Antibody variants against an antibiotic biosynthesis monooxygenase

Picture a lysine on a helix, with two antibody aspartates meeting its charge and two aromatic rings lying against it. It belongs to our target, an antibiotic biosynthesis monooxygenase. Every structure and binding outcome here is a computed prediction, and none comes from an experiment.

Here is the target: MAYVVQAVWTARDGEESAVADIVRIITPLSRQEPGNLGYQAHVSTDDPRRFMIYEQYVDAAAFEAHRASAHFQKYVVGDCLARLASREVVAYEPLDP

And here is our starting antibody Fv: VH: QVQLVQSGAEVKKPGASVKVSCKASGYTFTRYFMNWMRQAPGQGLEWMGWIFPRTGKATYADKFQGRVTFTLDTSISTAYMELSRLRSDDTAVYYCARDDYDSDIDAEYWGQGTLVTVSS VL: DVVMTQSPLSLPVTLGQPASISCRSSQSLLLKNGNSPLHWYLQKPGQSPQLLIYLASKRFSGVPDRFSGSGSGTDFTLKISRVEAEDVGVYYCMQALYFPPTFGQGTKLEIK

That lysine is Lys74. Binder residues always carry VH or VL, for the heavy or light variable domain, and unmarked residues are the target's. Numbering is sequential along each chain.

We begin with VH p.Arg54Asp, in CDR-H2. The original arginine rests against Arg83, putting two positive charges together. What follows for predicted binding is enhancement, and this variant becomes the running best. The aspartate forms a salt bridge with Arg83, so the likely reason is that repulsion gives way to attraction.

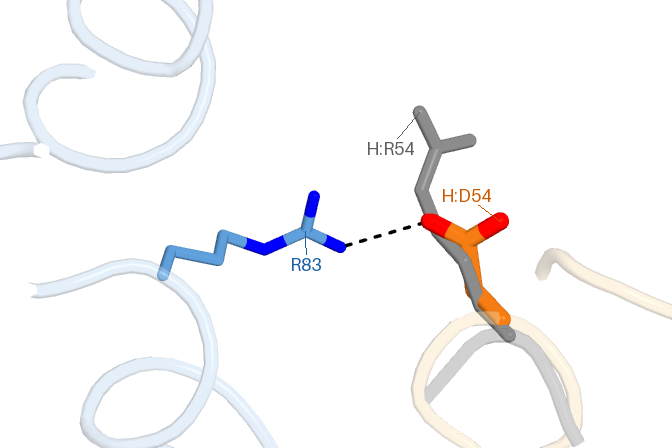
VH p.Arg54Asp beside Arg83, with the old side chain gray, the new one orange and the target blue. Each close-up shows one of several predicted models, with close polar atoms joined by dashes; the text counts only contacts that most of the models share.

The next step is VH p.Phe33Ile, in CDR-H1, where the phenylalanine lies against Lys74 and Gly78. The substitution reduces predicted affinity. Isoleucine reaches Lys74 but loses Gly78. Glycine leaves the helix backbone exposed, and a broad ring probably covers that surface better.

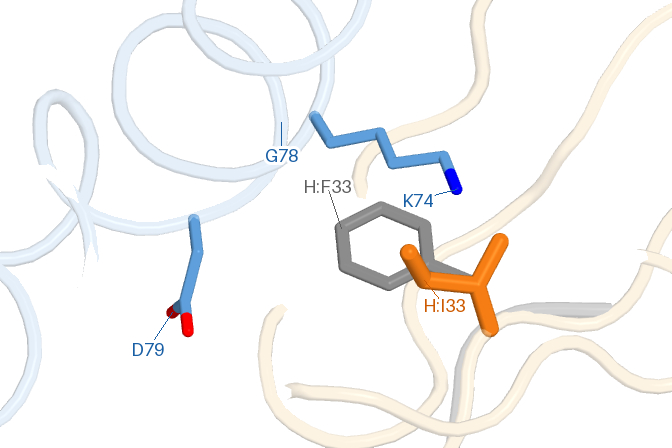
VH p.Phe33Ile with target Lys74, Gly78 and Asp79.

Now take VL p.Ser36Asn, at a CDR-L1 serine with no lasting hold on the target. This binder is expected to stick about as well as the running best, which we keep. Asparagine finds no stable partner either, presumably why little changes.

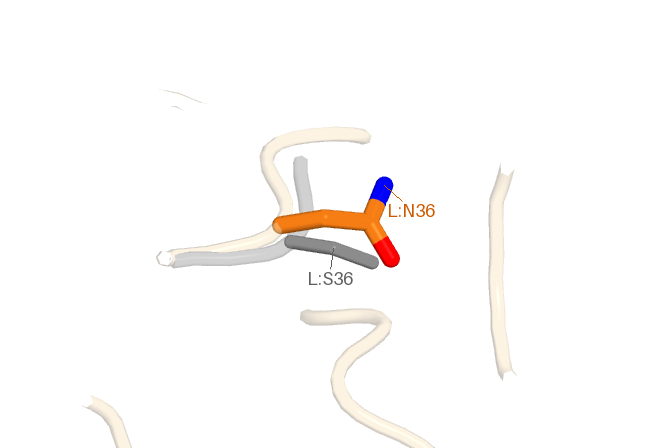
VL p.Ser36Asn, with no target residue near enough to draw.

We then pair VH p.Asp99Pro with VL p.Phe99Trp. The CDR-H3 aspartate forms a salt bridge with Lys74, while the CDR-L3 phenylalanine touches Gln73 and shares a backbone hydrogen bond with Ala68. For modelled binding, the pair is severely detrimental. No reliable bound arrangement emerges, so we have no contacts to read. Proline removes a charge and may distort the loop, but either change could be responsible.

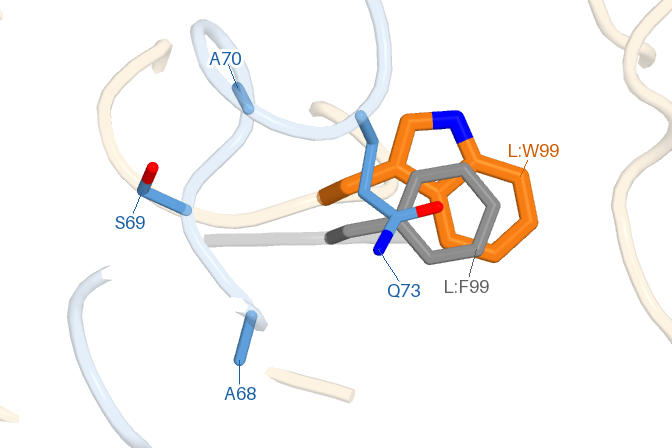
VL p.Phe99Trp with target Ala68, Ser69, Ala70 and Gln73.

VH p.Phe33Asp puts an acid in place of the ring over Lys74 and Gly78. Engineered into the running best, it is predicted to loosen binding greatly. The aspartate gains a salt bridge to Lys74 but leaves Gly78. Meanwhile, VH Asp54 loses its bridge to Arg83, and VH Thr55 its hold on Gly78 and Ala82. One new charge pair apparently cannot repay those losses.

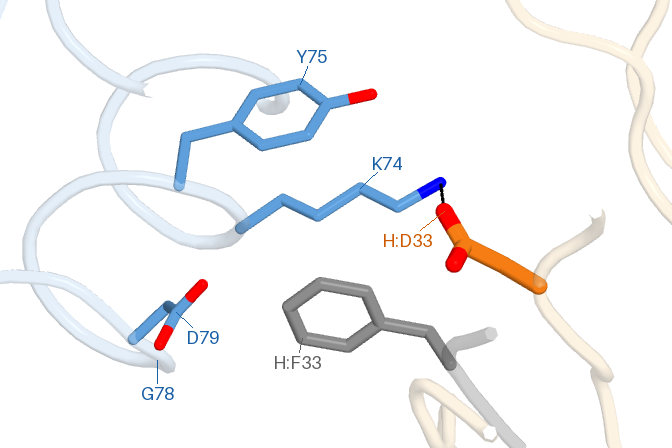
VH p.Phe33Asp with target Lys74, Tyr75, Gly78 and Asp79.

Consider VH p.Phe33Met with VH p.Asp54Ser, replacing that same ring and the acid paired with Arg83. Of the two designs, the better predicted binder is the running best, by a wide margin. Methionine holds only Lys74, and serine just grazes Asp79 and Arg83. Both losses plausibly matter, though we cannot divide the blame.

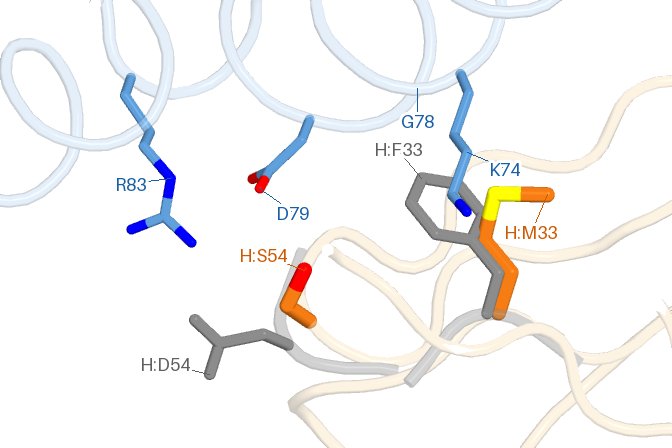
VH p.Phe33Met and VH p.Asp54Ser with target Lys74, Gly78, Asp79 and Arg83.

Next come VH p.Asp102Gly and VL p.Leu97Tyr. The aspartate, in CDR-H3, only brushes Ile25 and Tyr75, and the leucine, in CDR-L3, bonds backbone to backbone with Ala70. The computed effect is stronger binding, and we carry both changes forward. The tyrosine keeps the Ala70 bond, the glycine backbone hydrogen-bonds to Tyr75, and neighbouring VH Tyr101 gains contact with Tyr75 and a hydrogen bond to Asp79. Glycine's flexibility may let the loop settle, although this step isolates neither change.

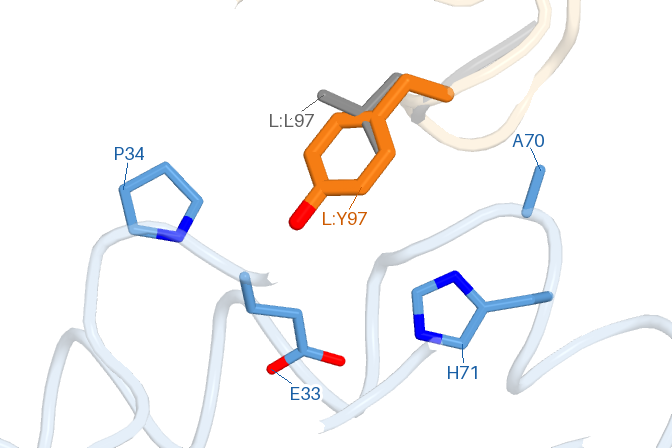
VL p.Leu97Tyr with target Glu33, Pro34, Ala70 and His71.

On this new running best we try VH p.Phe52Glu, at a CDR-H2 ring that leans on Asp79. The substitution lowers computed affinity. Glutamate bridges to Arg83 but also brings negative charge close to Asp79, and VH Thr55 loses its hydrogen bond to Gly78. Repulsion and the missing ring probably outweigh the new bridge.

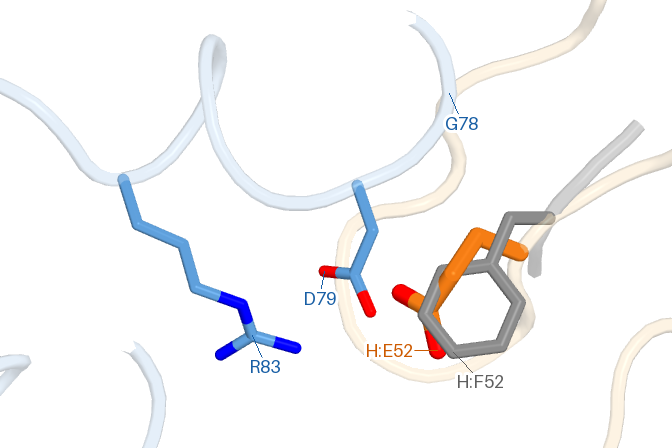
VH p.Phe52Glu with target Gly78, Asp79 and Arg83.

The following step combines VH p.Phe33Trp and VL p.Leu31Ser. The phenylalanine now covers Lys74, Tyr75 and Gly78, while the CDR-L1 leucine sits against Gln32. This binder is predicted to stick less well than the running best. Tryptophan keeps those contacts and adds Asp79, but serine hardly reaches Gln32, and VL Lys32 slips off Glu33. The cost could lie in lost VL packing, the bulkier ring, or both.

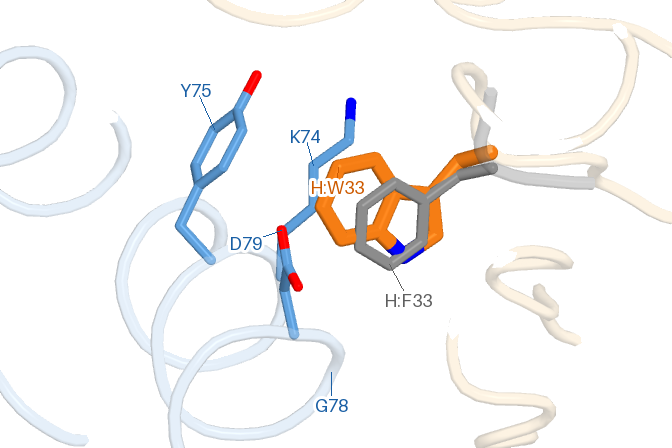
VH p.Phe33Trp with target Lys74, Tyr75, Gly78 and Asp79.

What about VH p.Phe52Tyr, which adds a hydroxyl to the ring against Asp79? For predicted binding it is neutral, so phenylalanine stays. Tyrosine makes the same contact, suggesting that the hydroxyl is tolerated but adds little.

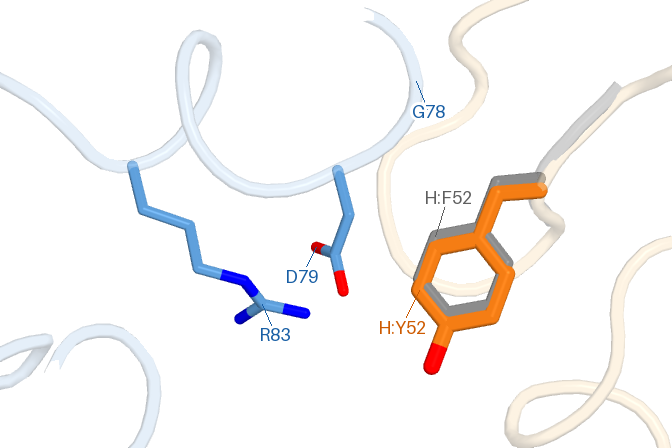
VH p.Phe52Tyr with target Gly78, Asp79 and Arg83.

VH p.Phe33Glu trades the ring over Lys74, Tyr75 and Gly78 for an acid longer than aspartate. Built into the running best, it loosens modelled binding. Glutamate forms a salt bridge with Lys74 and gives up the other two residues. Covering the helix seems to matter more here than pairing with its charge.

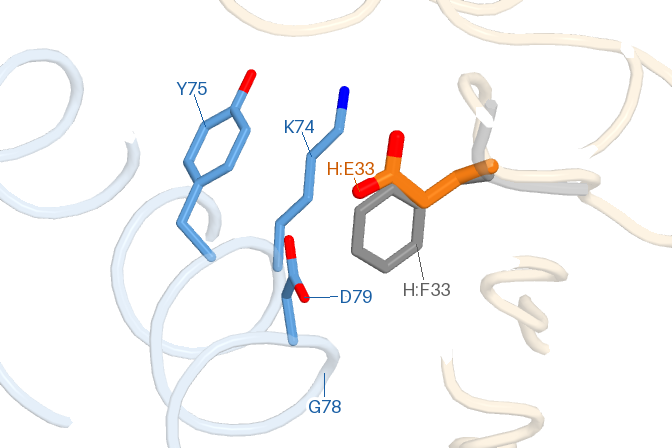
VH p.Phe33Glu with target Lys74, Tyr75, Gly78 and Asp79.

We turn to VH p.Thr55Ile, in CDR-H2. The threonine hydrogen-bonds to the Gly78 backbone and nestles against Asp79 and Ala82. Between variant and running best, the prediction favors neither, and we keep threonine. Isoleucine loses the bond but retains the packing, and its larger nonpolar surface perhaps compensates.

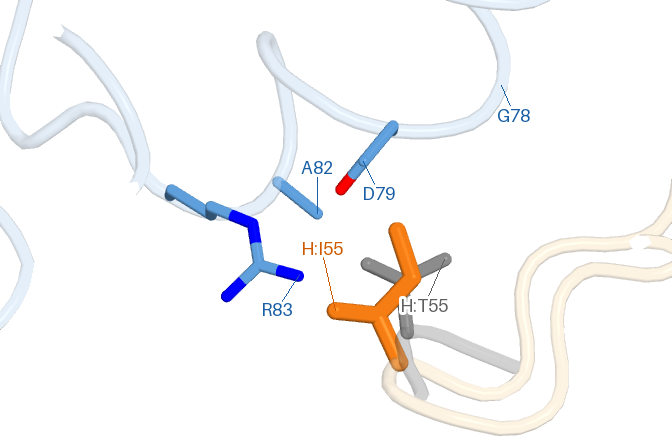
VH p.Thr55Ile with target Gly78, Asp79, Ala82 and Arg83.

Now the binder takes VH p.Asp106Tyr and VL p.Tyr98Ser. The CDR-H3 aspartate is the other salt-bridge partner of Lys74, and the CDR-L3 tyrosine skims Ala68 and Ala70. What follows is no net effect on predicted binding, and neither change is kept. The new tyrosine lies against Lys74, while the serine makes only glancing contact. Packing, together with new backbone hydrogen bonds from CDR-H3 to Lys74 and Tyr75, may offset the lost bridge.

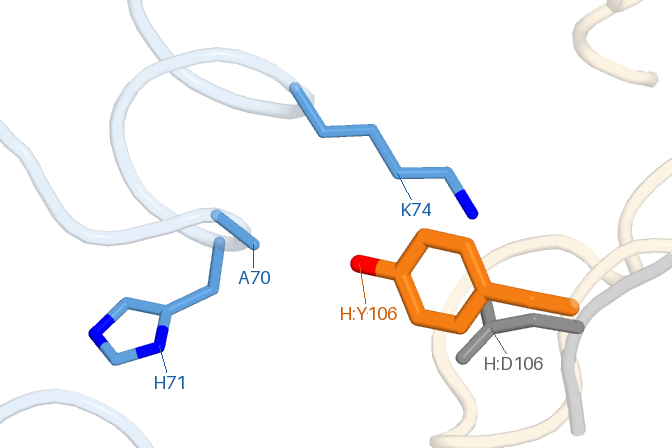
VH p.Asp106Tyr with target Ala70, His71 and Lys74.

VH p.Phe52Ile swaps the ring on Asp79 for a branched aliphatic side chain. The substitution reduces expected affinity. Isoleucine scarcely reaches Gly78 or Asp79, and VH Thr55 loses its grip on both. Since tyrosine is tolerated here and glutamate is not, the position appears to want an aromatic shape.

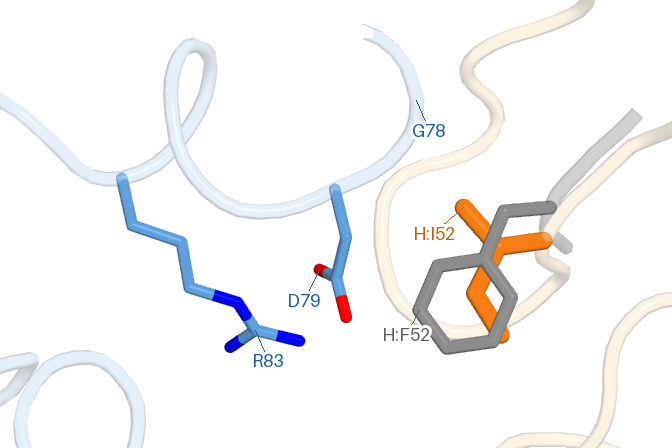
VH p.Phe52Ile with target Gly78, Asp79 and Arg83.

With VH p.Tyr101Phe, we remove the hydroxyl from a CDR-H3 residue that contacts Ile25 and Tyr75 and hydrogen-bonds to Asp79. This binder is modelled to stick worse than the running best. Phenylalanine cannot make the bond, and only a faint touch on Tyr75 remains. The hydroxyl probably anchors the ring where it can pack.

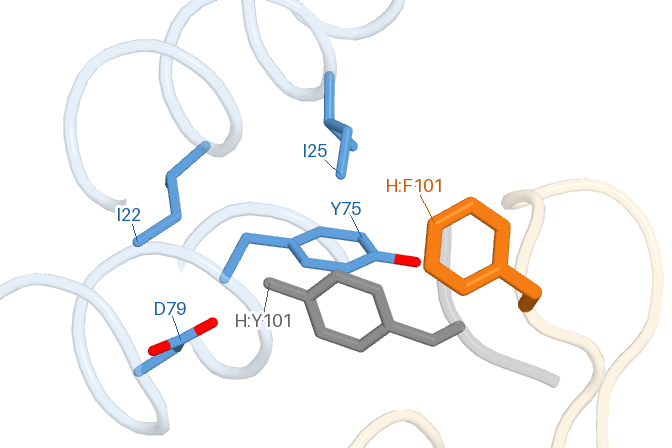
VH p.Tyr101Phe with target Ile22, Ile25, Tyr75 and Asp79.

Another step joins VH p.Asp99Trp to VL p.Tyr98Met, replacing an acid bridged to Lys74 and the ring that skims Ala68 and Ala70. For computed binding, the combination is detrimental. Methionine settles against Ala68, but tryptophan makes little contact with Lys74. The lost salt bridge is a plausible cause, though neither change is tested alone.

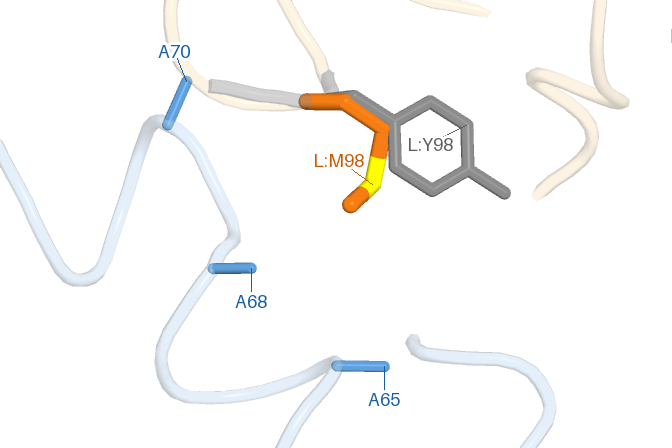
VL p.Tyr98Met with target Ala65, Ala68 and Ala70.

Then we have VH p.Thr55Asn with VL p.Tyr97Leu, which restores the starting leucine. The threonine holds Gly78, Asp79 and Ala82, and the tyrosine backbone bonds to Ala70. Introduced together, the changes preserve predicted binding, and the running best stands. Asparagine keeps the Gly78 bond and the Ala82 contact, and leucine keeps the Ala70 bond, which needs no particular side chain. This hints that VH Gly102 drives the earlier paired gain, without proving it.

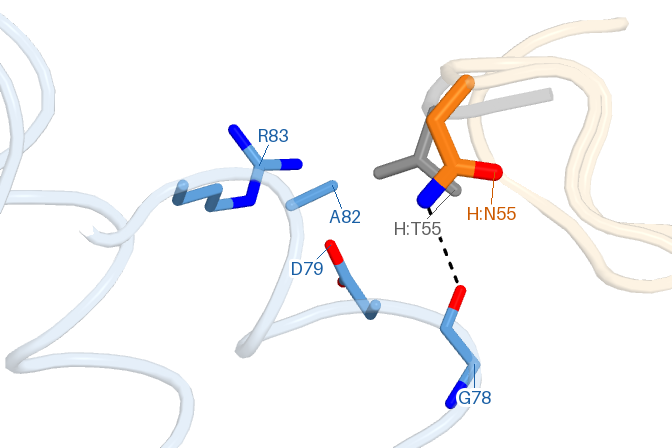
VH p.Thr55Asn with target Gly78, Asp79, Ala82 and Arg83.

Our best design overall therefore carries VH p.Arg54Asp, VH p.Asp102Gly and VL p.Leu97Tyr. It is predicted to bind far better than the start, through a confidently modelled interface.

Here is its sequence: VH: QVQLVQSGAEVKKPGASVKVSCKASGYTFTRYFMNWMRQAPGQGLEWMGWIFPDTGKATYADKFQGRVTFTLDTSISTAYMELSRLRSDDTAVYYCARDDYGSDIDAEYWGQGTLVTVSS VL: DVVMTQSPLSLPVTLGQPASISCRSSQSLLLKNGNSPLHWYLQKPGQSPQLLIYLASKRFSGVPDRFSGSGSGTDFTLKISRVEAEDVGVYYCMQAYYFPPTFGQGTKLEIK

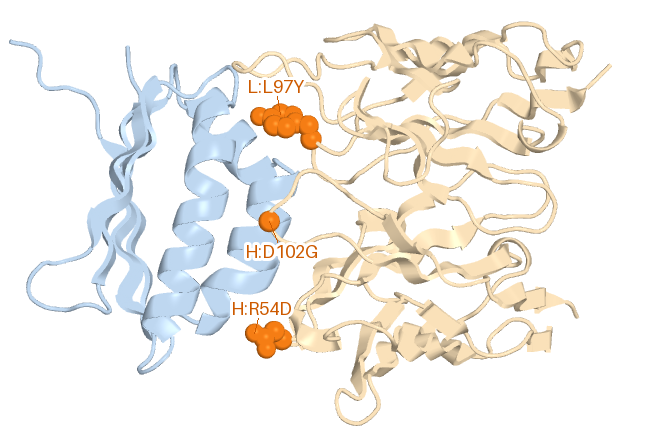
The whole final complex, with the target pale blue, the binder pale orange and side chains that differ from the start as orange spheres.

So what does this target want? Along the helix from Lys74 to Arg83, the predictions favor phenylalanine at VH 33, phenylalanine or tyrosine at VH 52, and aspartate at VH 54, facing Arg83. In CDR-H3 they favor tyrosine at VH 101, bonded to Asp79, and, on the evidence of paired changes, aspartate at VH 99 and glycine at VH 102. VL contributes backbone hydrogen bonds to Gln32, Ala68 and Ala70, with VL Leu31 possibly adding useful packing. There appears to be more freedom at VH 55, VH 106, VL 36, VL 97 and VL 98.

The predictions argue against placing like charges beside Arg83 or Asp79, and against stripping the hydroxyl from VH Tyr101. They also disfavor trading the rings at VH 33 and VH 52 for aliphatic or acidic side chains, even when the trade buys a salt bridge.